What an Antibody Needs to Hold a Charged Beta-Flower Surface

The surface the binder covers is built mostly from strands and loops. It is crowded with charge, acidic side chains beside basic ones, with polar residues between them and a small greasy patch to one side. It belongs to a 4-fold beta flower domain-containing protein from the Bacteroidota/Chlorobiota group, and the sequence here may be only one domain of it. The binder is an antibody Fv, a heavy and a light variable domain. Structures and binding outcomes alike are computed here, and none of them is an experimental finding.

Target sequence: MSRYEIRGQELYDQHRRKIATTRGQAIYDSENQRVAFIRGDDLFDTEERRMATLRGSDIYDAESIKVGSLSDVQDAIKGAAVGVMDVALWYCFVR
Starting design, heavy then light: VH: EVQLVESGGGLVQPGGSLRLSCAASGFKFKYKKMVWVRQAPGKGLEWVAFINGEDGDPYYADTMKGRFTISRDNSKNTLYLQMNSLRAEDTAVYYCTRNNGLLSGEPVWGQGTLVTVSS VL: DIQMTQSPSSLSASVGDRVTITCSASSSVNYVYWYQQKPGKSPKPWIYRTSNLDSGVPSRFSGSGSGTDFTLTISSLQPEDFATYYCQHSSSSSITFGQGTKVEIK

Predicted structure:
Amino acid sequence: MSRYEIRGQELYDQHRRKIATTRGQAIYDSENQRVAFIRGDDLFDTEERRMATLRGSDIYDAESIKVGSLSDVQDAIKGAAVGVMDVALWYCFVR
Amino acid sequence: EVQLVESGGGLVQPGGSLRLSCAASGFKFKYKKMVWVRQAPGKGLEWVAFINGEDGDPYYADTMKGRFTISRDNSKNTLYLQMNSLRAEDTAVYYCTRNNGLLSGEPVWGQGTLVTVSS
Amino acid sequence: DIQMTQSPSSLSASVGDRVTITCSASSSVNYVYWYQQKPGKSPKPWIYRTSNLDSGVPSRFSGSGSGTDFTLTISSLQPEDFATYYCQHSSSSSITFGQGTKVEIK
Repeated sequence: MSRYEIRGQELYDQHRRKIATTRGQAIYDSENQRVAFIRGDDLFDTEERRMATLRGSDIYDAESIKVGSLSDVQDAIKGAAVGVMDVALWYCFVR
Repeated sequence: EVQLVESGGGLVQPGGSLRLSCAASGFKFKYKKMVWVRQAPGKGLEWVAFINGEDGDPYYADTMKGRFTISRDNSKNTLYLQMNSLRAEDTAVYYCTRNNGLLSGEPVWGQGTLVTVSS
Repeated sequence: DIQMTQSPSSLSASVGDRVTITCSASSSVNYVYWYQQKPGKSPKPWIYRTSNLDSGVPSRFSGSGSGTDFTLTISSLQPEDFATYYCQHSSSSSITFGQGTKVEIK
């Protein structure tokens, strides 16, 4: 059973607490603080520094080191699809 | 260097108004949740309001009763607090803060600006 | 609305003592934050997300807890640790501080 779950624009942890929401391309934590946003296949922090990128099914950090794959995201998060927003939620809150 | 500098404090009579400003530098202000916190003399910390980044909505402590308005001007990297119908109990040092979140850098606190509400 | 209650309100301790400060929430919260404040100065972030030390915080400090009960512990009190400590909770729409715990020289 997945420990995390996406329901619509919301991410829930293993205790069924809402820990993130998405709005447009932006990602907010449970304290309503923007923590990241996506632009194309890239994930940025709030200083507009690139943190990660999705290339095909592989996920790379800012140093171009592979940190995971789409299958890692889907294994960890019930309801995750194959989009960069699901990767972003995994990168910020799950991995 | 990251800095928050508050201004606009001073002596005001009960029923008066003040607008506090907080000049931000050294970071991308537009995307950051910004917070006003106050501390009355000899008392603890009290949250006043916060406003989320970009086009974010404002949020207020229940005790402010709609007398205060938080706003931001992202083109000027400036946070504001409009305080109306001031009372003696609003006497405090007002701090501007950049909140600490999951992926944010260290939180930043300004030096504060003193508001004194007295006849 | 979640209320944060600190205990004790003040304490006196000697250098070298183990000090524990508690913070109790009126209902379950995900995390608490701790701040240190010395007289005449702005509060300094001290512990974030319950148990993580902010930059520059000595390893004699620790934080723990879950649900409604959280603690800040100083394993061996030092002269520079005499200050007031505040706990804080943040939700999506509000921020709440505890009333503070003043740590004084015995």

Residues are numbered straight along each chain. In the starting model, heavy Lys28 and Lys32 pair with target Glu48 and Glu47, and heavy Glu54 pairs with target Arg34. Heavy Leu103 sits against target Val35, Met51 and Cys92, the greasy patch. The light chain works around target Glu31, Ser30 and Arg17. Each trial edits the running best, which at first is this design.

Explain whether the variant with leucine in place of heavy Lys32 and tyrosine in place of heavy Glu54 gains or loses affinity compared with the running best.
Prediction: it loses affinity, by a large margin. Lys32 hydrogen-bonds and packs against target Thr46 and forms a salt bridge with target Glu47; Glu54 forms one with target Arg34. The model cannot place the variant reliably, so its new contacts are unknown. A likely reason is that both edits remove a charge that faces its opposite. The running best is unchanged.

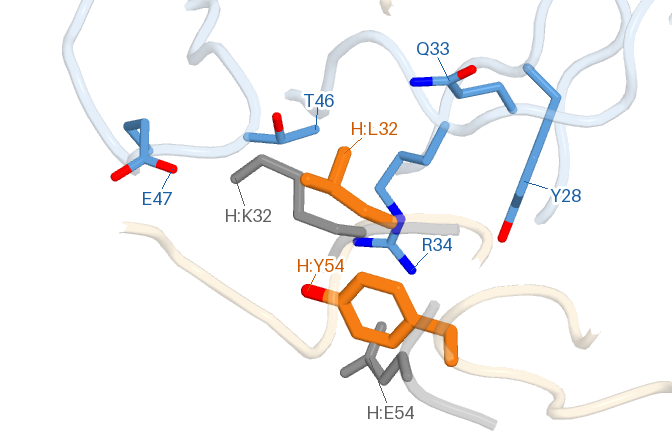
Leucine in place of heavy Lys32 and tyrosine in place of heavy Glu54, laid onto the earlier design's pose, near target Arg34, Thr46 and Glu47, with old side chains gray, new ones orange and target residues blue. Dashes in these pictures mark polar contacts in a single prediction; the discussion ignores those that don't recur across predictions.

Suppose leucine in place of light Asn30 and histidine in place of light Tyr33 were introduced. What would happen to binding?
Prediction: it would likely improve. Asn30 hydrogen-bonds to target Arg17; Leu30 packs on Arg17 and Ile19 instead. His33 keeps what Tyr33 has, a hydrogen bond to target Glu31 and packing against it. Nearby, light Tyr31 now hydrogen-bonds to target Ser30 and packs on Glu31. Leucine's nonpolar side chain probably suits Ile19, though the two edits are not separated. Both are carried forward.

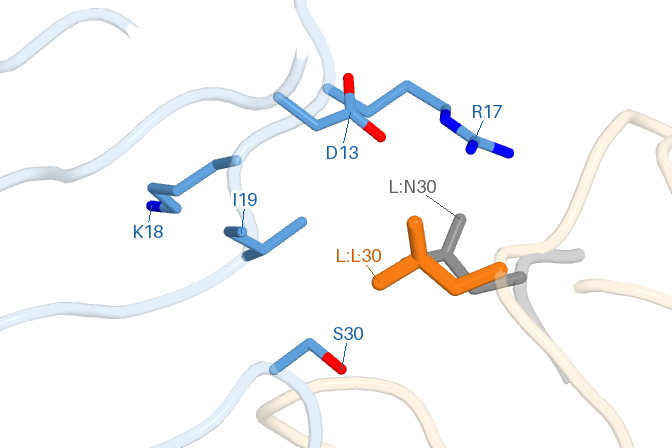
Leucine in place of light Asn30, near target Arg17 and Ile19.

I'm planning to introduce histidine in place of heavy Phe50 and to return light position 30 to asparagine, in place of Leu30. What happens to binding?
Prediction: binding decreases, by a large margin. Phe50 makes only slight contact with target Asn32, while Leu30 packs on target Arg17 and Ile19. No reliable pose emerges for the variant. Losing leucine's nonpolar contact may contribute, but the contacts do not explain so large a drop, nor show which edit matters more. The running best stands.

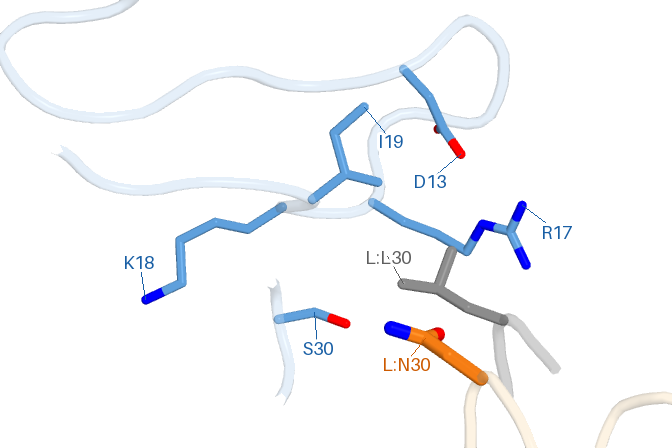
Asparagine in place of light Leu30, near target Arg17 and Ile19.

Explain whether valine in place of heavy Tyr59 with arginine in place of light His33 gains or loses affinity compared with the running best.
Prediction: it loses affinity, plainly. Tyr59 hydrogen-bonds to target Asn32, and Val59 has no steady contact. Arg33 does form a salt bridge with target Glu31, replacing the hydrogen bond and packing of His33. Elsewhere, heavy Lys32, Lys33 and Asn52 lose contacts with target Thr46, Gln33 and Asn32. Valine cannot hydrogen-bond through its side chain, which may be part of the cost; the new charge pair does not make up the difference. Neither edit is kept.

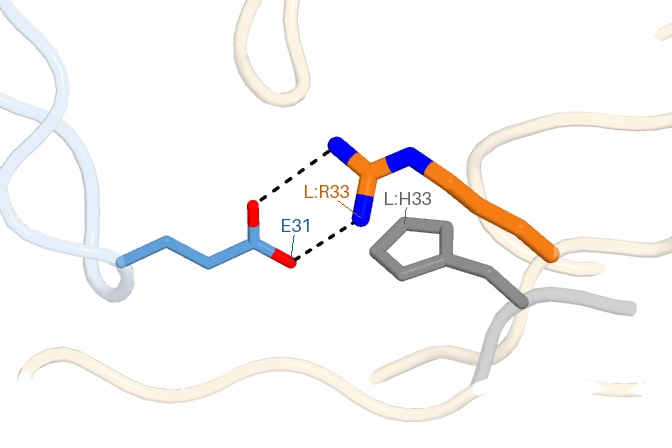
Arginine in place of light His33, near target Glu31.

Suppose arginine in place of heavy Ser104 and asparagine in place of light Ser92 were introduced. What would happen to binding?
Prediction: it would probably weaken, and greatly. Ser104 makes only slight contact with target Thr46, and Arg104 finds no steady contact at all. Ser92 exchanges a backbone-to-backbone hydrogen bond with target Ser30 and makes another from its backbone to Asn32; Asn92 keeps only packing on Asn32. The larger asparagine may disturb a close fit between backbones. The running best remains as it was.

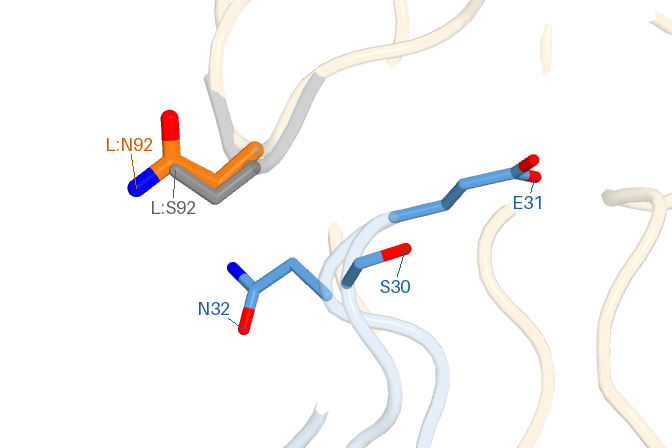
Asparagine in place of light Ser92, near target Ser30, Glu31 and Asn32.

I'm planning to introduce arginine in place of heavy Lys28 and glutamine in place of light Ser91. What happens to binding?
Prediction: binding decreases, by a large margin. Lys28 forms a salt bridge with target Glu48, packs on Glu47 and hydrogen-bonds to it through its backbone. Ser91 only grazes target Ser30 and Glu31. The variant has no dependable pose. Arginine keeps the positive charge, so lost charge is not the answer, and the contacts leave the result unexplained. Both edits are dropped.

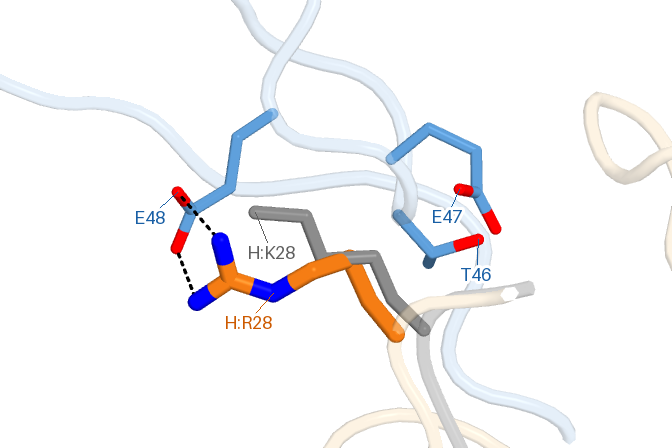
Arginine in place of heavy Lys28, near target Thr46, Glu47 and Glu48.

Explain whether threonine in place of light Ser28 with asparagine in place of light Ser92 gains or loses affinity compared with the running best.
Prediction: it loses affinity, again by a large margin. Position 28 has no steady target contact before or after. This time Asn92 keeps every contact of Ser92, including the backbone hydrogen bonds to target Ser30 and Asn32. What disappears is next door: light Tyr31 loses its hydrogen bond to Ser30 and its packing on Glu31. That loss may matter, but the contacts alone hardly account for the size of the drop. The running best holds.

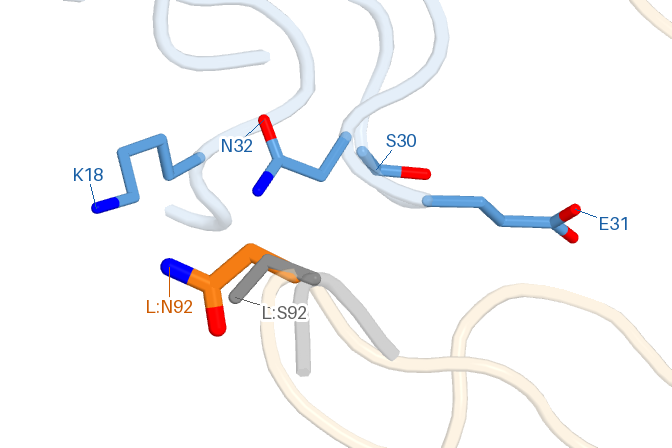
Asparagine in place of light Ser92, near target Lys18, Ser30, Glu31 and Asn32.

Suppose leucine in place of heavy Tyr31 and proline in place of heavy Phe50 were introduced. What would happen to binding?
Prediction: it would probably weaken, and greatly. Tyr31 packs on target Arg34, Thr46 and Glu48 and hydrogen-bonds to Glu48, while Phe50 makes slight contact with target Asn32. The model offers no trustworthy pose for the pair. Leucine is nonpolar and cannot replace tyrosine's hydrogen bond, a plausible part of the loss, though the proline may share it. Nothing is carried forward.

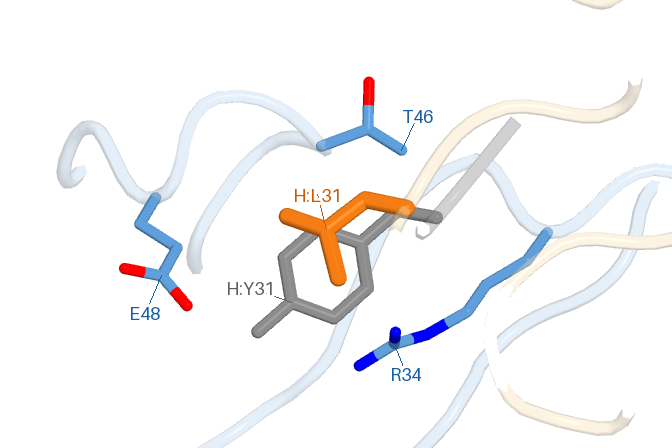
Leucine in place of heavy Tyr31, near target Arg34, Thr46 and Glu48.

I'm planning to introduce tyrosine in place of heavy Lys32 and tryptophan in place of heavy Asp55. What happens to binding?
Prediction: binding increases. Lys32 gives up its salt bridge with target Glu47 and its hydrogen bonds to Thr46; Tyr32 packs on both residues and hydrogen-bonds to Glu47. Asp55 gives up a salt bridge with target Arg23; Trp55 packs on Arg23 and Tyr28 and hydrogen-bonds to Tyr28. Broad aromatic contact may repay the lost charge pairs, but the edits arrive together and share the credit. Both join the running best.

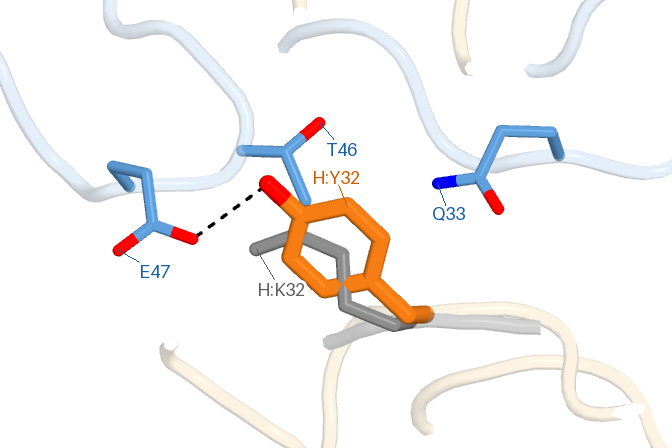
Tyrosine in place of heavy Lys32, near target Gln33, Thr46 and Glu47.

Explain whether leucine in place of heavy Gly101 with glutamate in place of light Tyr31 gains or loses affinity compared with the running best.
Prediction: it loses affinity, by a large margin. Gly101 lies lightly against target Gln33; light Tyr31 hydrogen-bonds to target Ser30 and packs on Glu31. The variant cannot be placed with confidence. Glutamate would bring negative charge towards Glu31, a likely handicap, while the effect of the bulkier leucine cannot be separated from it. The running best is untouched.

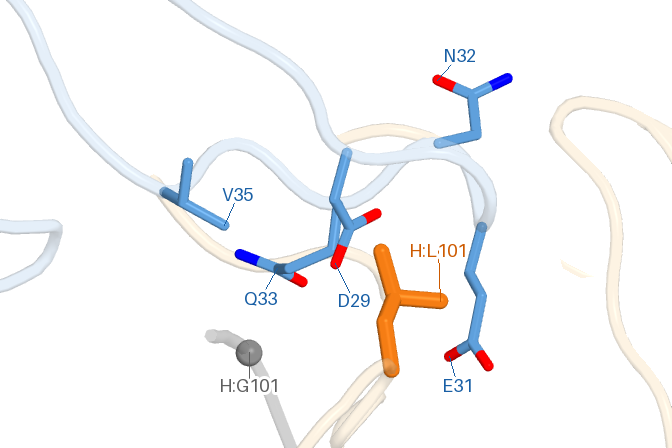
Leucine in place of heavy Gly101, laid onto the earlier design's pose, near target Asn32, Gln33 and Val35.

Suppose heavy position 55 went back to aspartate, in place of Trp55, and threonine were introduced in place of heavy Asn99. What would happen to binding?
Prediction: it would likely improve. Trp55's contacts with target Arg23 and Tyr28 vanish, and Asp55 finds nothing steady. Thr99, however, hydrogen-bonds to target Gln33, where Asn99 has only slight contact, and heavy Glu54 gains a hydrogen bond to Tyr28. Heavy Lys33, Phe50 and Asn52 each lose a contact. The new polar contacts may outweigh the losses, but the balance is not obvious from the contacts. Both edits are kept.

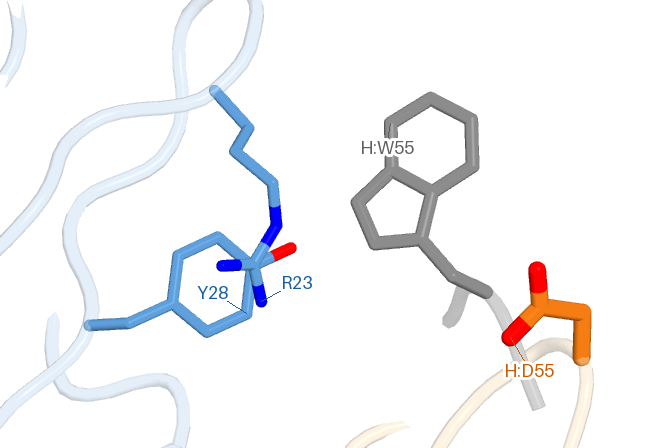
Aspartate in place of heavy Trp55, near target Arg23 and Tyr28.

I'm planning to introduce methionine in place of heavy Tyr32 and lysine in place of heavy Leu102. What happens to binding?
Prediction: binding decreases, by a large margin. Tyr32 packs on target Thr46 and Glu47 and hydrogen-bonds to Glu47; Met32 packs on Gln33 instead. Leu102 packs on target Asp45, but Lys102 has no steady contact, despite its opposite charge. Heavy Leu103 also loses its packing on Met51. Methionine cannot supply tyrosine's hydrogen bond, which probably accounts for some of the loss. The running best stays put.

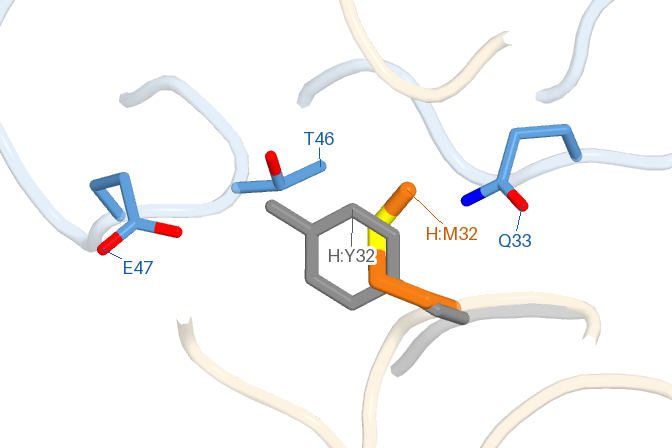
Methionine in place of heavy Tyr32, near target Gln33, Thr46 and Glu47.

Explain whether tyrosine in place of heavy Lys33 with isoleucine in place of heavy Leu103 gains or loses affinity compared with the running best.
Prediction: it loses affinity, by a large margin. Tyr33 keeps a hydrogen bond to the backbone of target Glu31 and packs on Asn32 and Gln33, but the backbone hydrogen bond to Gln33 goes. Ile103 still packs on target Met51 and Cys92 but no longer on Val35 or Tyr91. Further off, the salt bridge between heavy Glu54 and target Arg34 breaks. Isoleucine is as greasy as leucine, so its different shape may be what fits less well. Neither edit is adopted.

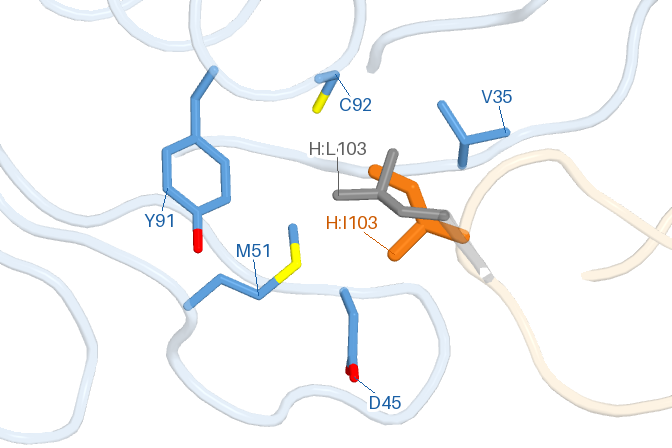
Isoleucine in place of heavy Leu103, near target Val35, Met51, Tyr91 and Cys92.

Suppose aspartate in place of heavy Tyr31 and methionine in place of heavy Tyr32 were introduced. What would happen to binding?
Prediction: it would probably weaken, and greatly. Asp31 gains a salt bridge with target Arg34 but loses Tyr31's contacts with Thr46 and Glu48. Met32 again turns to Gln33, leaving Thr46 and Glu47. Heavy Lys28 loses its backbone hydrogen bond to Glu47. A negative charge is probably a poor choice near Glu47 and Glu48, even with Arg34 in reach. The running best is retained.

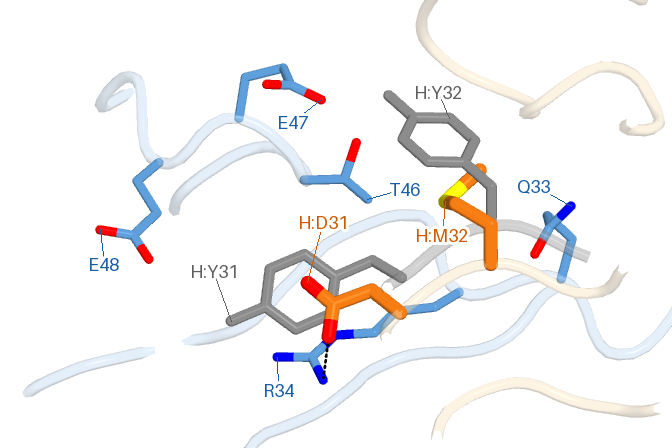
Aspartate in place of heavy Tyr31 and methionine in place of heavy Tyr32, near target Arg34, Thr46, Glu47 and Glu48.

I'm planning to introduce phenylalanine in place of heavy Leu102 and arginine in place of heavy Leu103. What happens to binding?
Prediction: binding stays put, more or less. The neighbours trade jobs. Phe102 takes over the packing on target Val35, Met51, Tyr91 and Cys92 that Leu103 provides, and Arg103 forms a salt bridge with Asp45, where Leu102 had packed. Arg103 also sits close to target Arg49, a like charge that may offset some of the benefit. With no clear gain, the running best is left as it is.

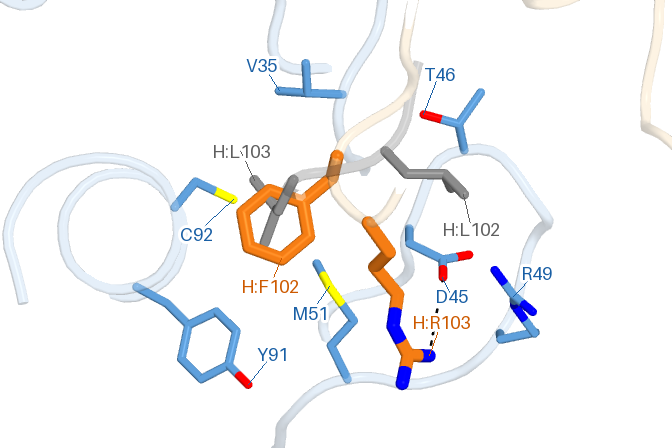
Phenylalanine in place of heavy Leu102 and arginine in place of heavy Leu103, near target Val35, Asp45, Arg49, Met51 and Tyr91.

The overall best is therefore the design that carries heavy Tyr32 and Thr99 and light Leu30 and His33, with heavy Asp55 as at the start. It is predicted to bind far better than the starting design, and its modelled interface is confident.

Final design, heavy then light: VH: EVQLVESGGGLVQPGGSLRLSCAASGFKFKYYKMVWVRQAPGKGLEWVAFINGEDGDPYYADTMKGRFTISRDNSKNTLYLQMNSLRAEDTAVYYCTRTNGLLSGEPVWGQGTLVTVSS VL: DIQMTQSPSSLSASVGDRVTITCSASSSVLYVHWYQQKPGKSPKPWIYRTSNLDSGVPSRFSGSGSGTDFTLTISSLQPEDFATYYCQHSSSSSITFGQGTKVEIK

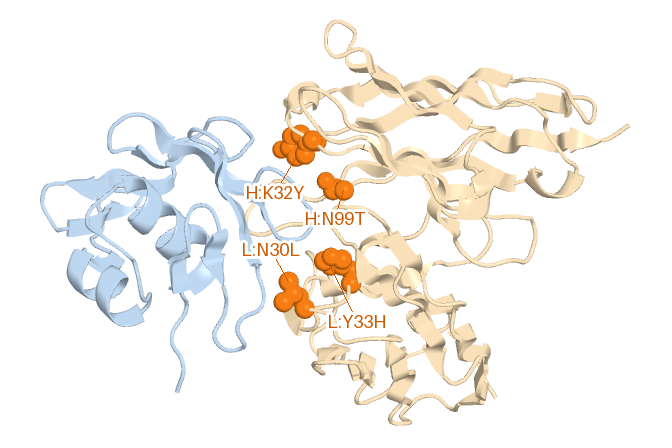
The whole final complex, with the target pale blue, the binder pale orange and the side chains that differ from the start shown as orange spheres.

So what does this target want from a binder? Nearly every trial pairs two edits, so these are leanings in the predictions, not isolated effects.

Around target Thr46, Glu47 and Glu48, the predictions favor tyrosine at heavy 31 and 32, side chains that pack and hydrogen-bond at once. Leucine or aspartate at 31, and leucine or methionine at 32, all appear in losing pairs. Lysine at heavy 28 and glutamate at heavy 54 offer charges opposite to Glu48 and Arg34, and are best left alone.

At the greasy patch of Val35, Met51, Tyr91 and Cys92, the heavy chain needs one well-fitting nonpolar side chain. Leucine at 103 serves, and phenylalanine at 102 can stand in when arginine takes 103. At heavy 99, threonine is favored for its hydrogen bond to Gln33.

On the light chain, the predictions favor leucine at 30 against Arg17 and Ile19, tyrosine at 31, and histidine at 33 beside Glu31. Serine at 92 deserves caution, since asparagine there loses heavily with two different partners. So does heavy Phe50, where histidine and proline both sit in losing pairs although the residue hardly meets the target. Above all, avoid adding negative charge near Glu31, Glu47 and Glu48, and do not count on a new salt bridge to pay for lost packing and hydrogen bonds.